The target is a bacterial RusA family crossover junction endodeoxyribonuclease.

Target sequence: MIEFTIPGEPTGKARPVVTKTGAFTPKKTVLYENLVKTVYSGEILDGFLEANIKAYYAIPKSKPKNKKELMKQGVIRPDKKPDCDNVAKIILDALNGIAYADDKQVVRLTVEKWYSDKPRVEVVLSSVLGRCVFNDH

Starting nanobody, numbered sequentially along the chain: EVQLVESGGGLVQAGGSLRLSCAASGSIDNVNLVGWYRQAPGKQRVVVASIFLGVKINYSNSVKGRFTISRDNAKNTVYLQMNSLKPEDTAVYYCWLEFVDGTRYWGQGTQVTVSS

Computed backbone of the complex, before any changes:
């Protein structure tokens, strides 16, 4: 089980721009992916994996104090971009070649969106329990 | 566009050594991440070794102390020195590069076969 935290507001994956000469990734996505690679300090993980991602969005400063408190408490949840799938995609794609060979190894994924006064993304990677129950398959 | 060509694979007895090379068709000065992967028949592809930002070097536990990843920017080449080879090291080995702008390239692979 490997836990790590990516500082800063959650960032979503933009699609790579594919050209005849190759594929490239927009600058904002590249910067965030490099941050993910930098903060990952765990071992290389083989086999089937589970990923649990908690994305903590910044509480908007323009909101009334009572709504800000409900956001801190988790009563009001983020209904803004990036969406859960895009948050997962940028993080899991960044970890290719770092934490594992291919994010296809992730067979269970949980993503949650929360507000916090400390914007960040918390990630837990773990081996799937009972990893080869039938996959001796 | 950059093309990668792996070489140096072959048949070797257990306990032997091989040096894999991955030649790039262009400059690798702006390469952010270099890695070697392997895939045995019927198995998932696994990371063998990687270098991030030229300083963060990782090895899979199965190869630590036996394999060494390196790069030579003047030759536009990435290497994997494989010592004390075991039959379980038998696989197709692939190199992979990611440039600082996020552009990614991968090779066609080279076969390594270790006989007992």
């Amino acid at each position: 089980m490997i836990e790590f935290t990516i500082p800063g507001e959650p960032t979503g994956k933009a699609r790579p721009v594919v050209t005849k000469t190759g594929a490239f990734t927009p600058k904002k996505t590249v910067l965030y992916e490099n941050l993910v690679k930098t903060v990952y300090s765990g071992e290389i993980l083989d086999g089937f994996l589970e990923a649990n991602i908690k994305a903590y969005y910044a509480i908007p400063k323009s909101k009334p104090k009572n709504k800000k408190e409900l956001m801190k408490q988790g009563v009001i949840r983020p209904d803004k971009k990036p969406d859960c799938d895009n948050v997962a995609k940028i993080i899991l794609d960044a970890l290719n070649g770092i934490a594992y060979a291919d994010d296809k190894q992730v067979v269970r994924l949980t993503v949650e969106k929360w507000y916090s006064d400390k914007p960040r993304v918390e990630v837990v990677l773990s081996s799937v329990l009972g990893r080869c129950v039938f996959n001796d398959h | 566009e950059v093309q990668l060509v792996e070489s140096g694979g072959g048949l070797v007895q257990a306990g032997g050594s091989l040096r894999l090379s991955c030649a790039a068709s262009g400059s690798i000065d702006n390469v952010n991440l270099v890695g070697w992967y392997r895939q045995a028949p019927g198995k998932q592809r696994v990371v063998v070794a990687s270098i991030f930002l030229g300083v963060k070097i990782n090895y899979s536990n199965s190869v630590k102390g036996r394999f060494t990843i390196s790069r030579d920017n003047a030759k536009n080449t990435v290497y994997l020195q494989m010592n004390s080879l075991k039959p379980e090291d038998t696989a197709v080995y692939y190199c992979w590069l990611e440039f600082v702008d996020g552009t990614r390239y991968w090779g066609q692979g080279t076969q390594v076969t270790v006989s007992s």

All structures and effects described here are model predictions, and none has been checked by experiment.

The first variant puts glutamate in place of Phe52 in the nanobody's CDR2, and the predicted effect is strongly negative. The phenyl ring rests against the target's Lys37, Thr38 and Ile98, whereas the variant cannot be placed reliably. Although glutamate could in principle pair with the lysine, losing the ring and burying a charge probably cost more. The starting design remains the parent.

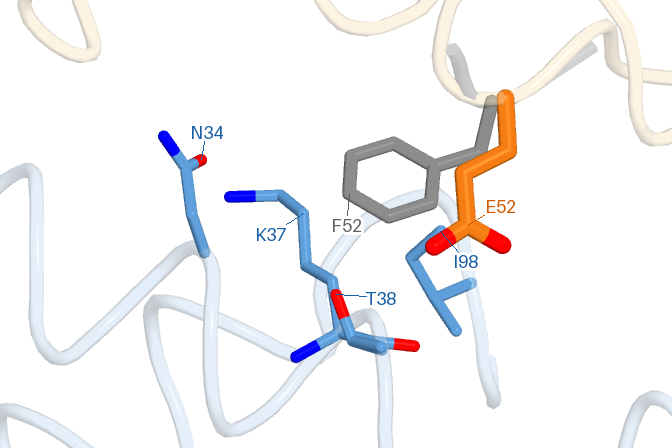
Glutamate in place of Phe52, overlaid on the parent's pose near target Lys37, Thr38 and Ile98, with the old side chain gray, the new one orange and the target's residues blue. In every panel, a dashed line is a polar contact in that particular model; the text counts only contacts that most of the models share.

The next variant combines tryptophan in place of Phe52, asparagine in place of Leu53, tyrosine in place of Lys56 and methionine in place of Gly102. The modelled interaction gets much weaker, and the set is dropped. In the parent, Lys56 hydrogen-bonds to the target backbone at Lys37, Thr38 and Tyr40, while Leu53 and Gly102 only graze the target. The larger rings may crowd the site, but without a dependable model no single cause can be identified.

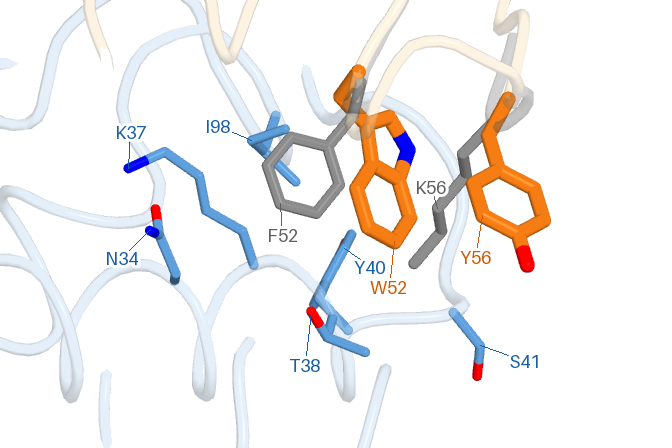
Tryptophan at 52 and tyrosine at 56, overlaid on the parent's pose beside target Lys37, Thr38 and Tyr40.

Phenylalanine in place of Asn58, in CDR2, is predicted to strengthen binding. The asparagine merely brushes the target's Ile44, but the ring lies against Tyr40, Ile44 and Ile98, apparently covering a hydrophobic patch that was underused. The nanobody's framework Tyr37 also gains a hydrogen bond to the backbone of target Ala101. This variant becomes the parent.

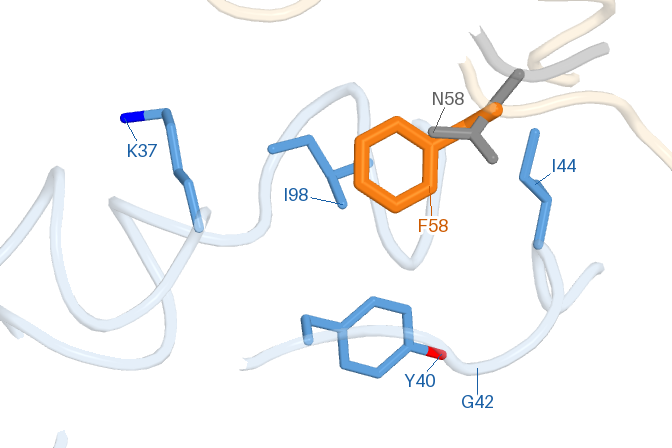
Phenylalanine in place of Asn58, with target Tyr40, Ile44 and Ile98.

With glycine in place of Phe58, the predicted effect is negative. Removing the side chain leaves only a faint touch on the target's Ile44 and gives up Tyr40 and Ile98. The nanobody's Phe52 picks up contact with Ile98, which seems too little to compensate, so Phe58 stays.

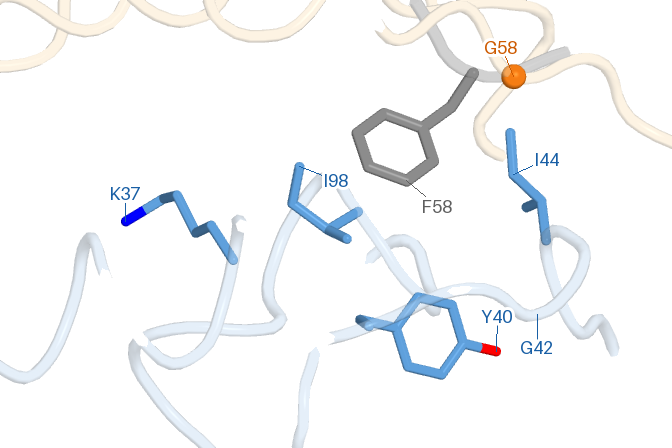
Glycine in place of Phe58, with target Tyr40, Ile44 and Ile98.

Threonine in place of Ser50, in CDR2, is expected to enhance affinity. Both residues hydrogen-bond to the backbone of the target's Gly97, and the nanobody's Arg104 now bonds to the backbone of target Asn96. The extra methyl group may fill a little space or steady the hydroxyl, though the contacts do not establish this. Thr50 is carried forward.

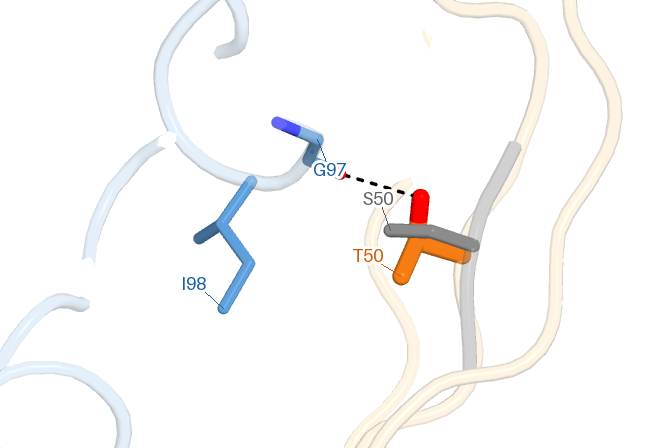
Threonine in place of Ser50, beside target Gly97 and Ile98.

Tyrosine in place of Phe58 makes the modelled interaction weaker. The ring still meets the target's Ile44 and Ile98, and its contact with Tyr40 becomes a hydrogen bond to that residue's backbone. A polar group must shed water to enter an interface, and the new bond may not repay that cost. The parent keeps phenylalanine.

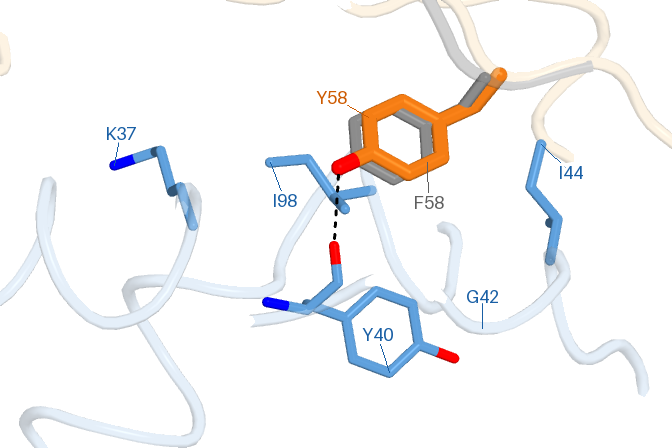
Tyrosine in place of Phe58, with target Tyr40, Ile44 and Ile98.

Another variant carries isoleucine in place of Phe58, aspartate in place of Tyr59, asparagine in place of Asp101 and asparagine in place of Arg104. It is predicted to weaken binding greatly and is discarded. It removes both the ring on the hydrophobic patch and the arginine that bonds to target Asn96, while the other replaced residues make only marginal contact. No trustworthy arrangement emerges, so the loss cannot be apportioned.

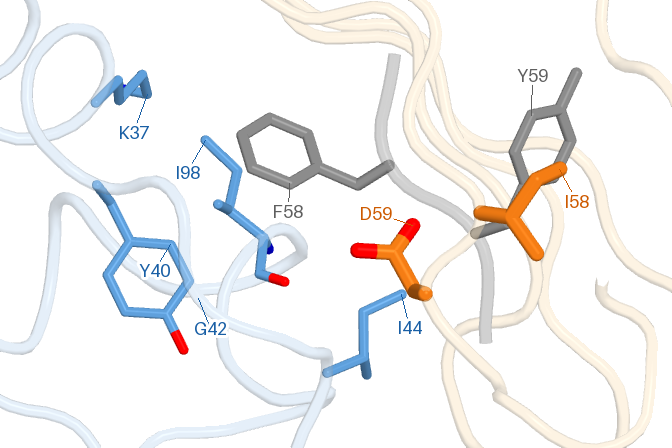
Isoleucine at 58 and aspartate at 59, overlaid on the parent's pose near target Tyr40, Ile44 and Ile98.

Glycine in place of Leu33, in CDR1, is expected to reduce affinity. Leucine sits against the target's Lys37 and Ile98, and glycine makes no lasting contact, probably leaving a gap. The nanobody's Tyr37 and Phe52 gain contacts with target Gly97 and Ile98, respectively, but its Arg104 comes close to the similarly charged target Lys37. Leu33 is retained.

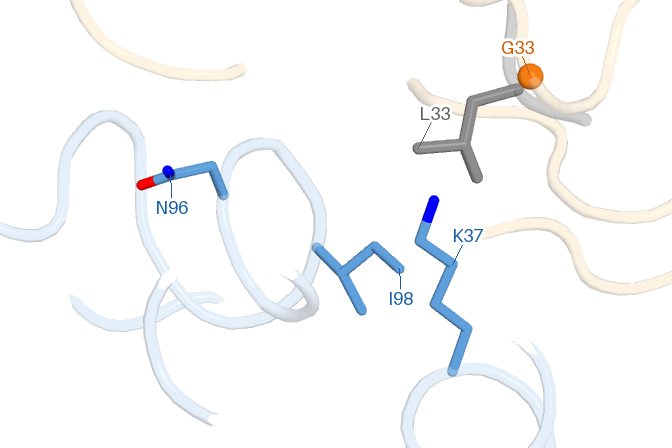
Glycine in place of Leu33, with target Lys37, Asn96 and Ile98.

Serine in place of Thr50, lysine in place of Ile57, lysine in place of Gly102 and threonine in place of Arg104 together have a positive predicted effect. In CDR3, Lys102 forms a salt bridge with the target's Glu33 where glycine had no stable contact, although it also approaches the positive Lys13 and Lys37. Ser50 keeps the bond to target Gly97, Thr104 gives up the arginine's hold on target Asn96, and position 57 stays clear of the target.

Elsewhere, the nanobody's Tyr59 gains a backbone-to-backbone hydrogen bond with target Ile44, and Leu33 trades contact with target Lys37 for Gly97. The salt bridge is a plausible contributor, but the gain belongs to the set as a whole, which passes into the new parent.

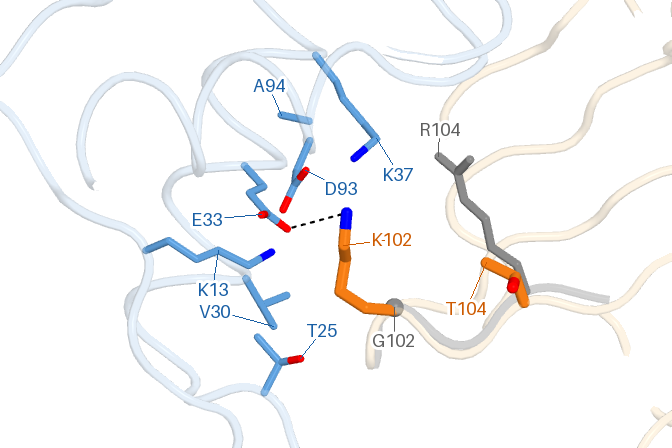
Lysine in place of Gly102 and threonine in place of Arg104, with target Lys13, Glu33 and Lys37.

A variant with aspartate in place of Ser50, histidine in place of Phe52, arginine in place of Tyr59 and arginine in place of Lys102 is far inferior by the score. Its position on the target is uncertain. Aspartate could be repelled by the backbone oxygen of target Gly97, and histidine is more polar than the ring that lies on target Asn34, Lys37 and Thr38, but neither explanation is isolated. The parent is unchanged.

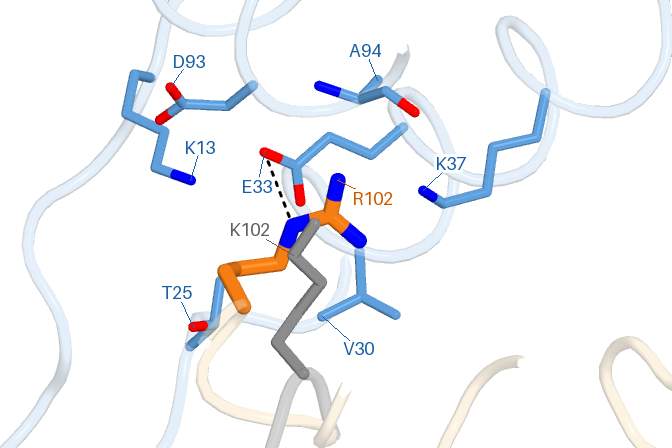
Arginine in place of Lys102, with target Lys13, Glu33 and Lys37.

Asparagine in place of Phe58 restores the starting residue and is predicted to weaken binding. Of the target's hydrophobic patch, it reaches only Ile44. The nanobody's Lys56 also exchanges its hydrogen bond to target Thr38 for simple contact, and Trp96 loses touch with target Gly97. The ring, which is kept, may therefore help seat other parts of the interface.

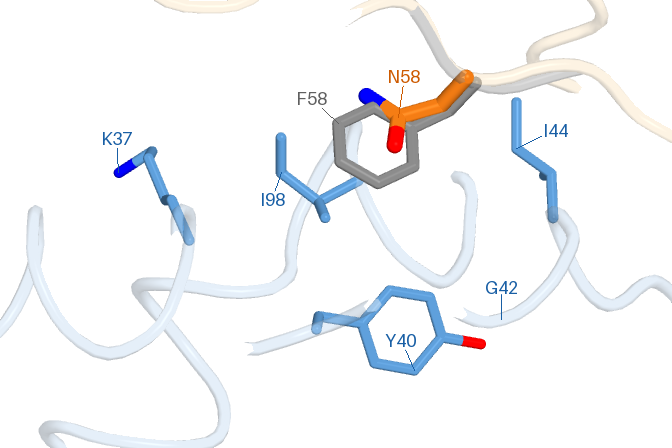
Asparagine in place of Phe58, with target Tyr40, Ile44 and Ile98.

For asparagine in place of Ser50, the predicted effect is strongly negative. The hydrogen bond to the target's Gly97 backbone survives, so the contacts do not explain the drop. Since serine and threonine both suit this position, the larger amide may simply fit poorly. Ser50 stays.

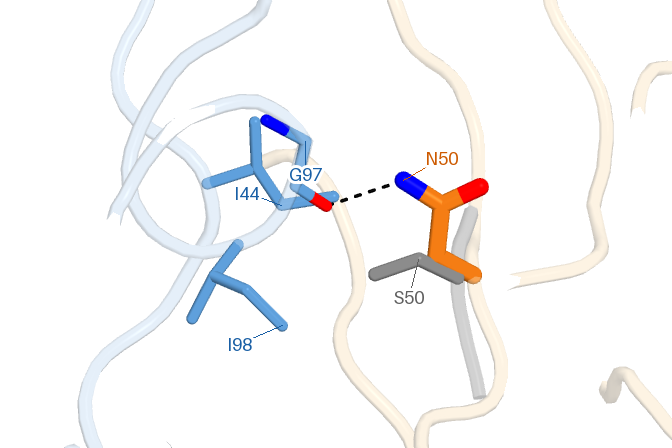
Asparagine in place of Ser50, with target Ile44, Gly97 and Ile98.

Isoleucine in place of Val100, in CDR3, leaves predicted binding essentially unchanged. Either side chain only skims the target's Val30, so the added carbon probably buries little extra surface. The parent keeps valine.

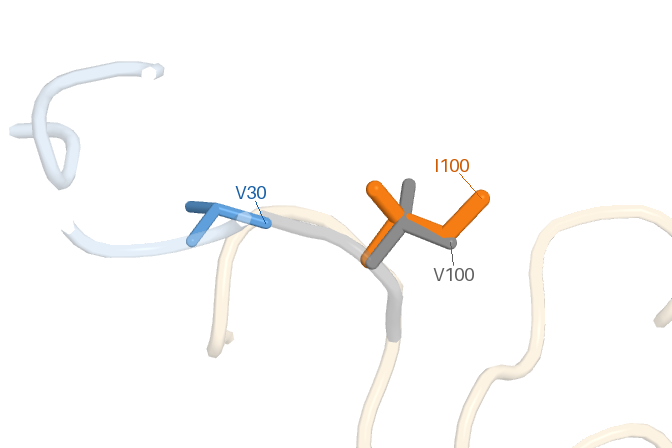
Isoleucine in place of Val100, near target Val30.

The modelled interaction gets weaker with arginine in place of Phe58. Arginine still lies along the target's Ile44 and Ile98, and it hydrogen-bonds to the backbone of Tyr40 and Gly42. However, the nanobody's Lys56 loses its bonds to target Thr38 and Tyr40, and Tyr59 loses its bond to target Ile44. The new bonds seem to come at the expense of existing ones, and the mutation is not adopted.

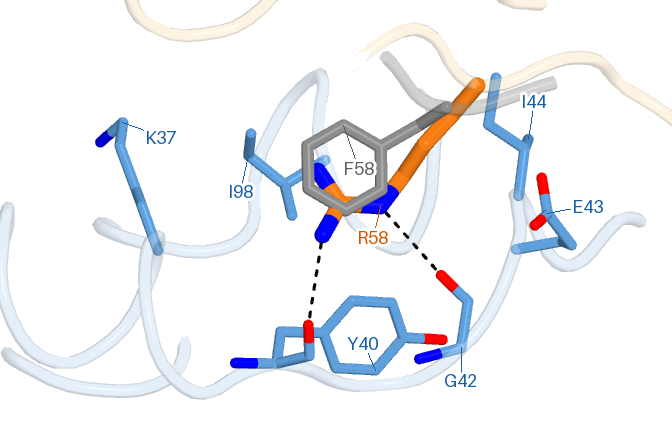
Arginine in place of Phe58, with target Tyr40, Gly42, Ile44 and Ile98.

Isoleucine in place of Phe58, this time on its own, is expected to reduce affinity. It touches the target's Glu43, Ile44 and Ile98 but misses Tyr40, while the nanobody's Lys56 gains a bond to the backbone of target Lys37. Hydrophobicity alone appears insufficient, as a short, branched side chain does not span the patch like a flat ring. Phe58 remains.

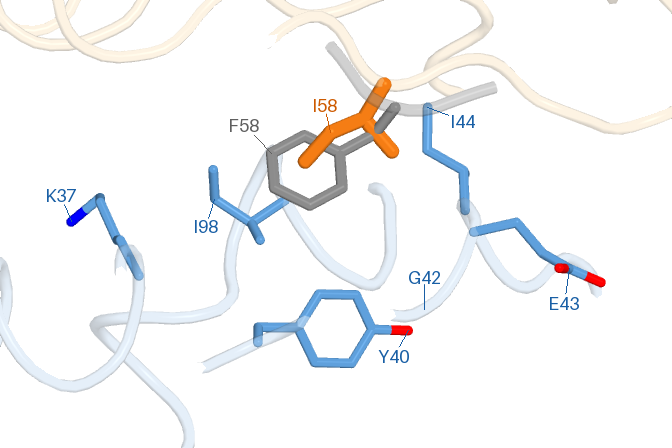
Isoleucine in place of Phe58, with target Tyr40, Glu43, Ile44 and Ile98.

Combining asparagine in place of Lys56, leucine in place of Phe58, tryptophan in place of Tyr59 and glutamine in place of Asp101 is predicted to weaken binding sharply. The shorter Asn56 no longer bonds to the target's Thr38 and Tyr40. Leu58 and Trp59 only brush target Ile44, and position 101 makes no stable contact before or after. The combined losses along CDR2 probably account for the result, and the variant is set aside.

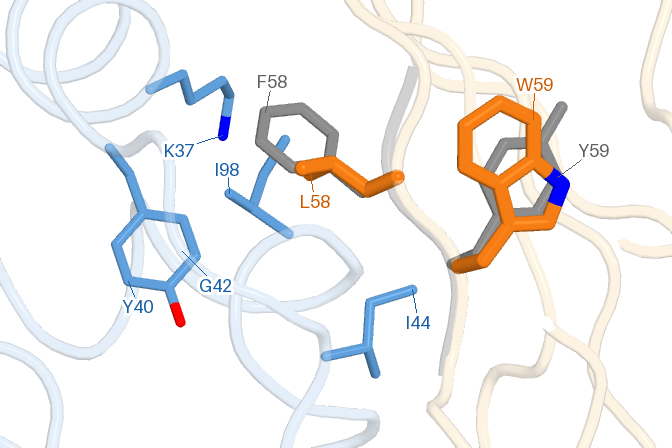
Leucine at 58 and tryptophan at 59, with target Tyr40, Ile44 and Ile98.

With glycine in place of Asn30, asparagine in place of Phe58, isoleucine in place of Val100 and leucine in place of Lys102, the predicted effect is negative. Asn58 touches the target's Ile44 and bonds to the Gly42 backbone, but leaves Tyr40 and Ile98. Leu102 exchanges the salt bridge for nonpolar contact with target Val30 and Glu33, while positions 30 and 100 have little or no contact. Asn58 is unfavorable by itself, so this result says little about leucine versus lysine at 102. The parent stands.

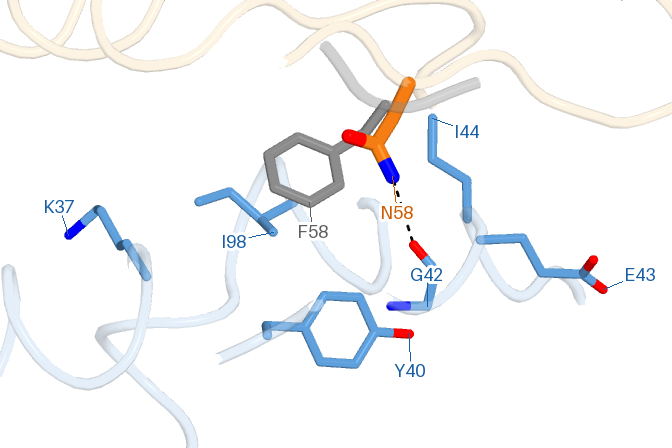
Asparagine in place of Phe58, with target Tyr40, Gly42, Ile44 and Ile98.

Phenylalanine in place of Leu33, lysine in place of Ser50, arginine in place of Tyr59 and histidine in place of Asp101 are together expected to reduce affinity greatly. The variant finds no well-defined placement and is not kept. Leu33 and Ser50 both meet the target's Gly97, so enlarging them may overfill that region, although the individual effects cannot be separated.

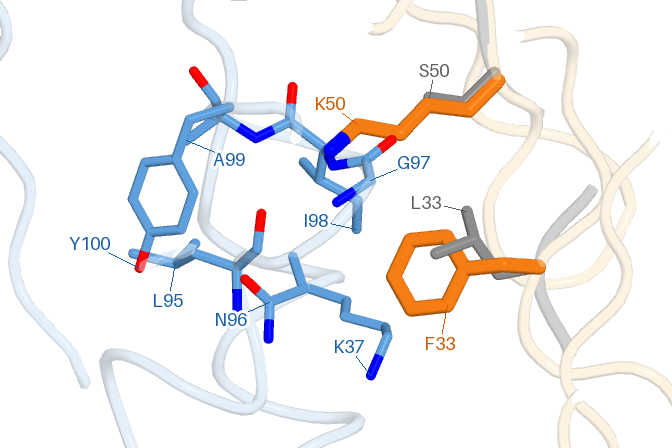
Phenylalanine at 33 and lysine at 50, overlaid on the parent's pose near target Lys37, Gly97 and Ile98.

The best design overall has lysine in place of Ile57, phenylalanine in place of Asn58, lysine in place of Gly102 and threonine in place of Arg104, with position 50 back at serine. It is predicted to bind much more strongly than the starting nanobody, and its interface is modelled with confidence.

Final sequence: EVQLVESGGGLVQAGGSLRLSCAASGSIDNVNLVGWYRQAPGKQRVVVASIFLGVKKFYSNSVKGRFTISRDNAKNTVYLQMNSLKPEDTAVYYCWLEFVDKTTYWGQGTQVTVSS

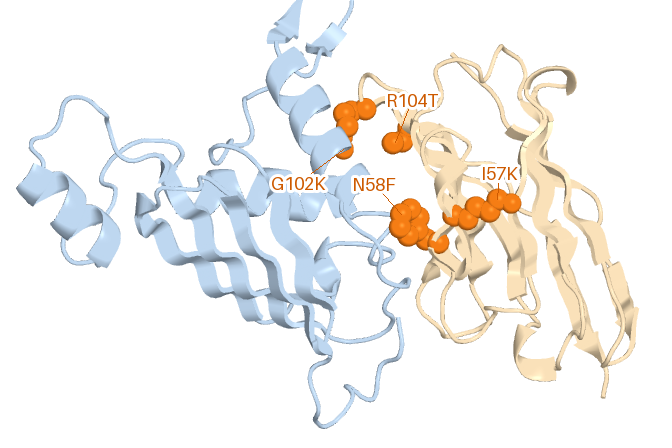
The final complex, with the target pale blue, the nanobody pale orange and the side chains that differ from the start as orange spheres.

For this target, the predictions favor nonpolar cover of the region around its Ile98. Nanobody position 58 does best with phenylalanine, spanning target Tyr40, Ile44 and Ile98, and smaller, branched, polar or charged substitutes all fall short. Nanobody Leu33 against target Gly97 and Ile98, and Phe52 against target Asn34, Lys37 and Thr38, are also worth preserving. Position 50 favors a small hydroxyl side chain, serine or threonine, bonded to the backbone of target Gly97.

Around this core, the best model uses nanobody Lys56 and the Tyr59 main chain to bond to the target backbone. Nanobody Asn32 bonds to target Asn34, and Glu98 and Lys102 form salt bridges with target Lys37 and Glu33, respectively. Nanobody Tyr37, Val47 and Trp96 add contacts around target Ile44, Gly97 and Ala101. None of these supporting residues is tested alone, so their individual value is less certain. The predictions argue against glutamate at 52, asparagine at 50, removing the side chain at 33, and trading the phenyl ring at 58 for extra hydrogen bonds.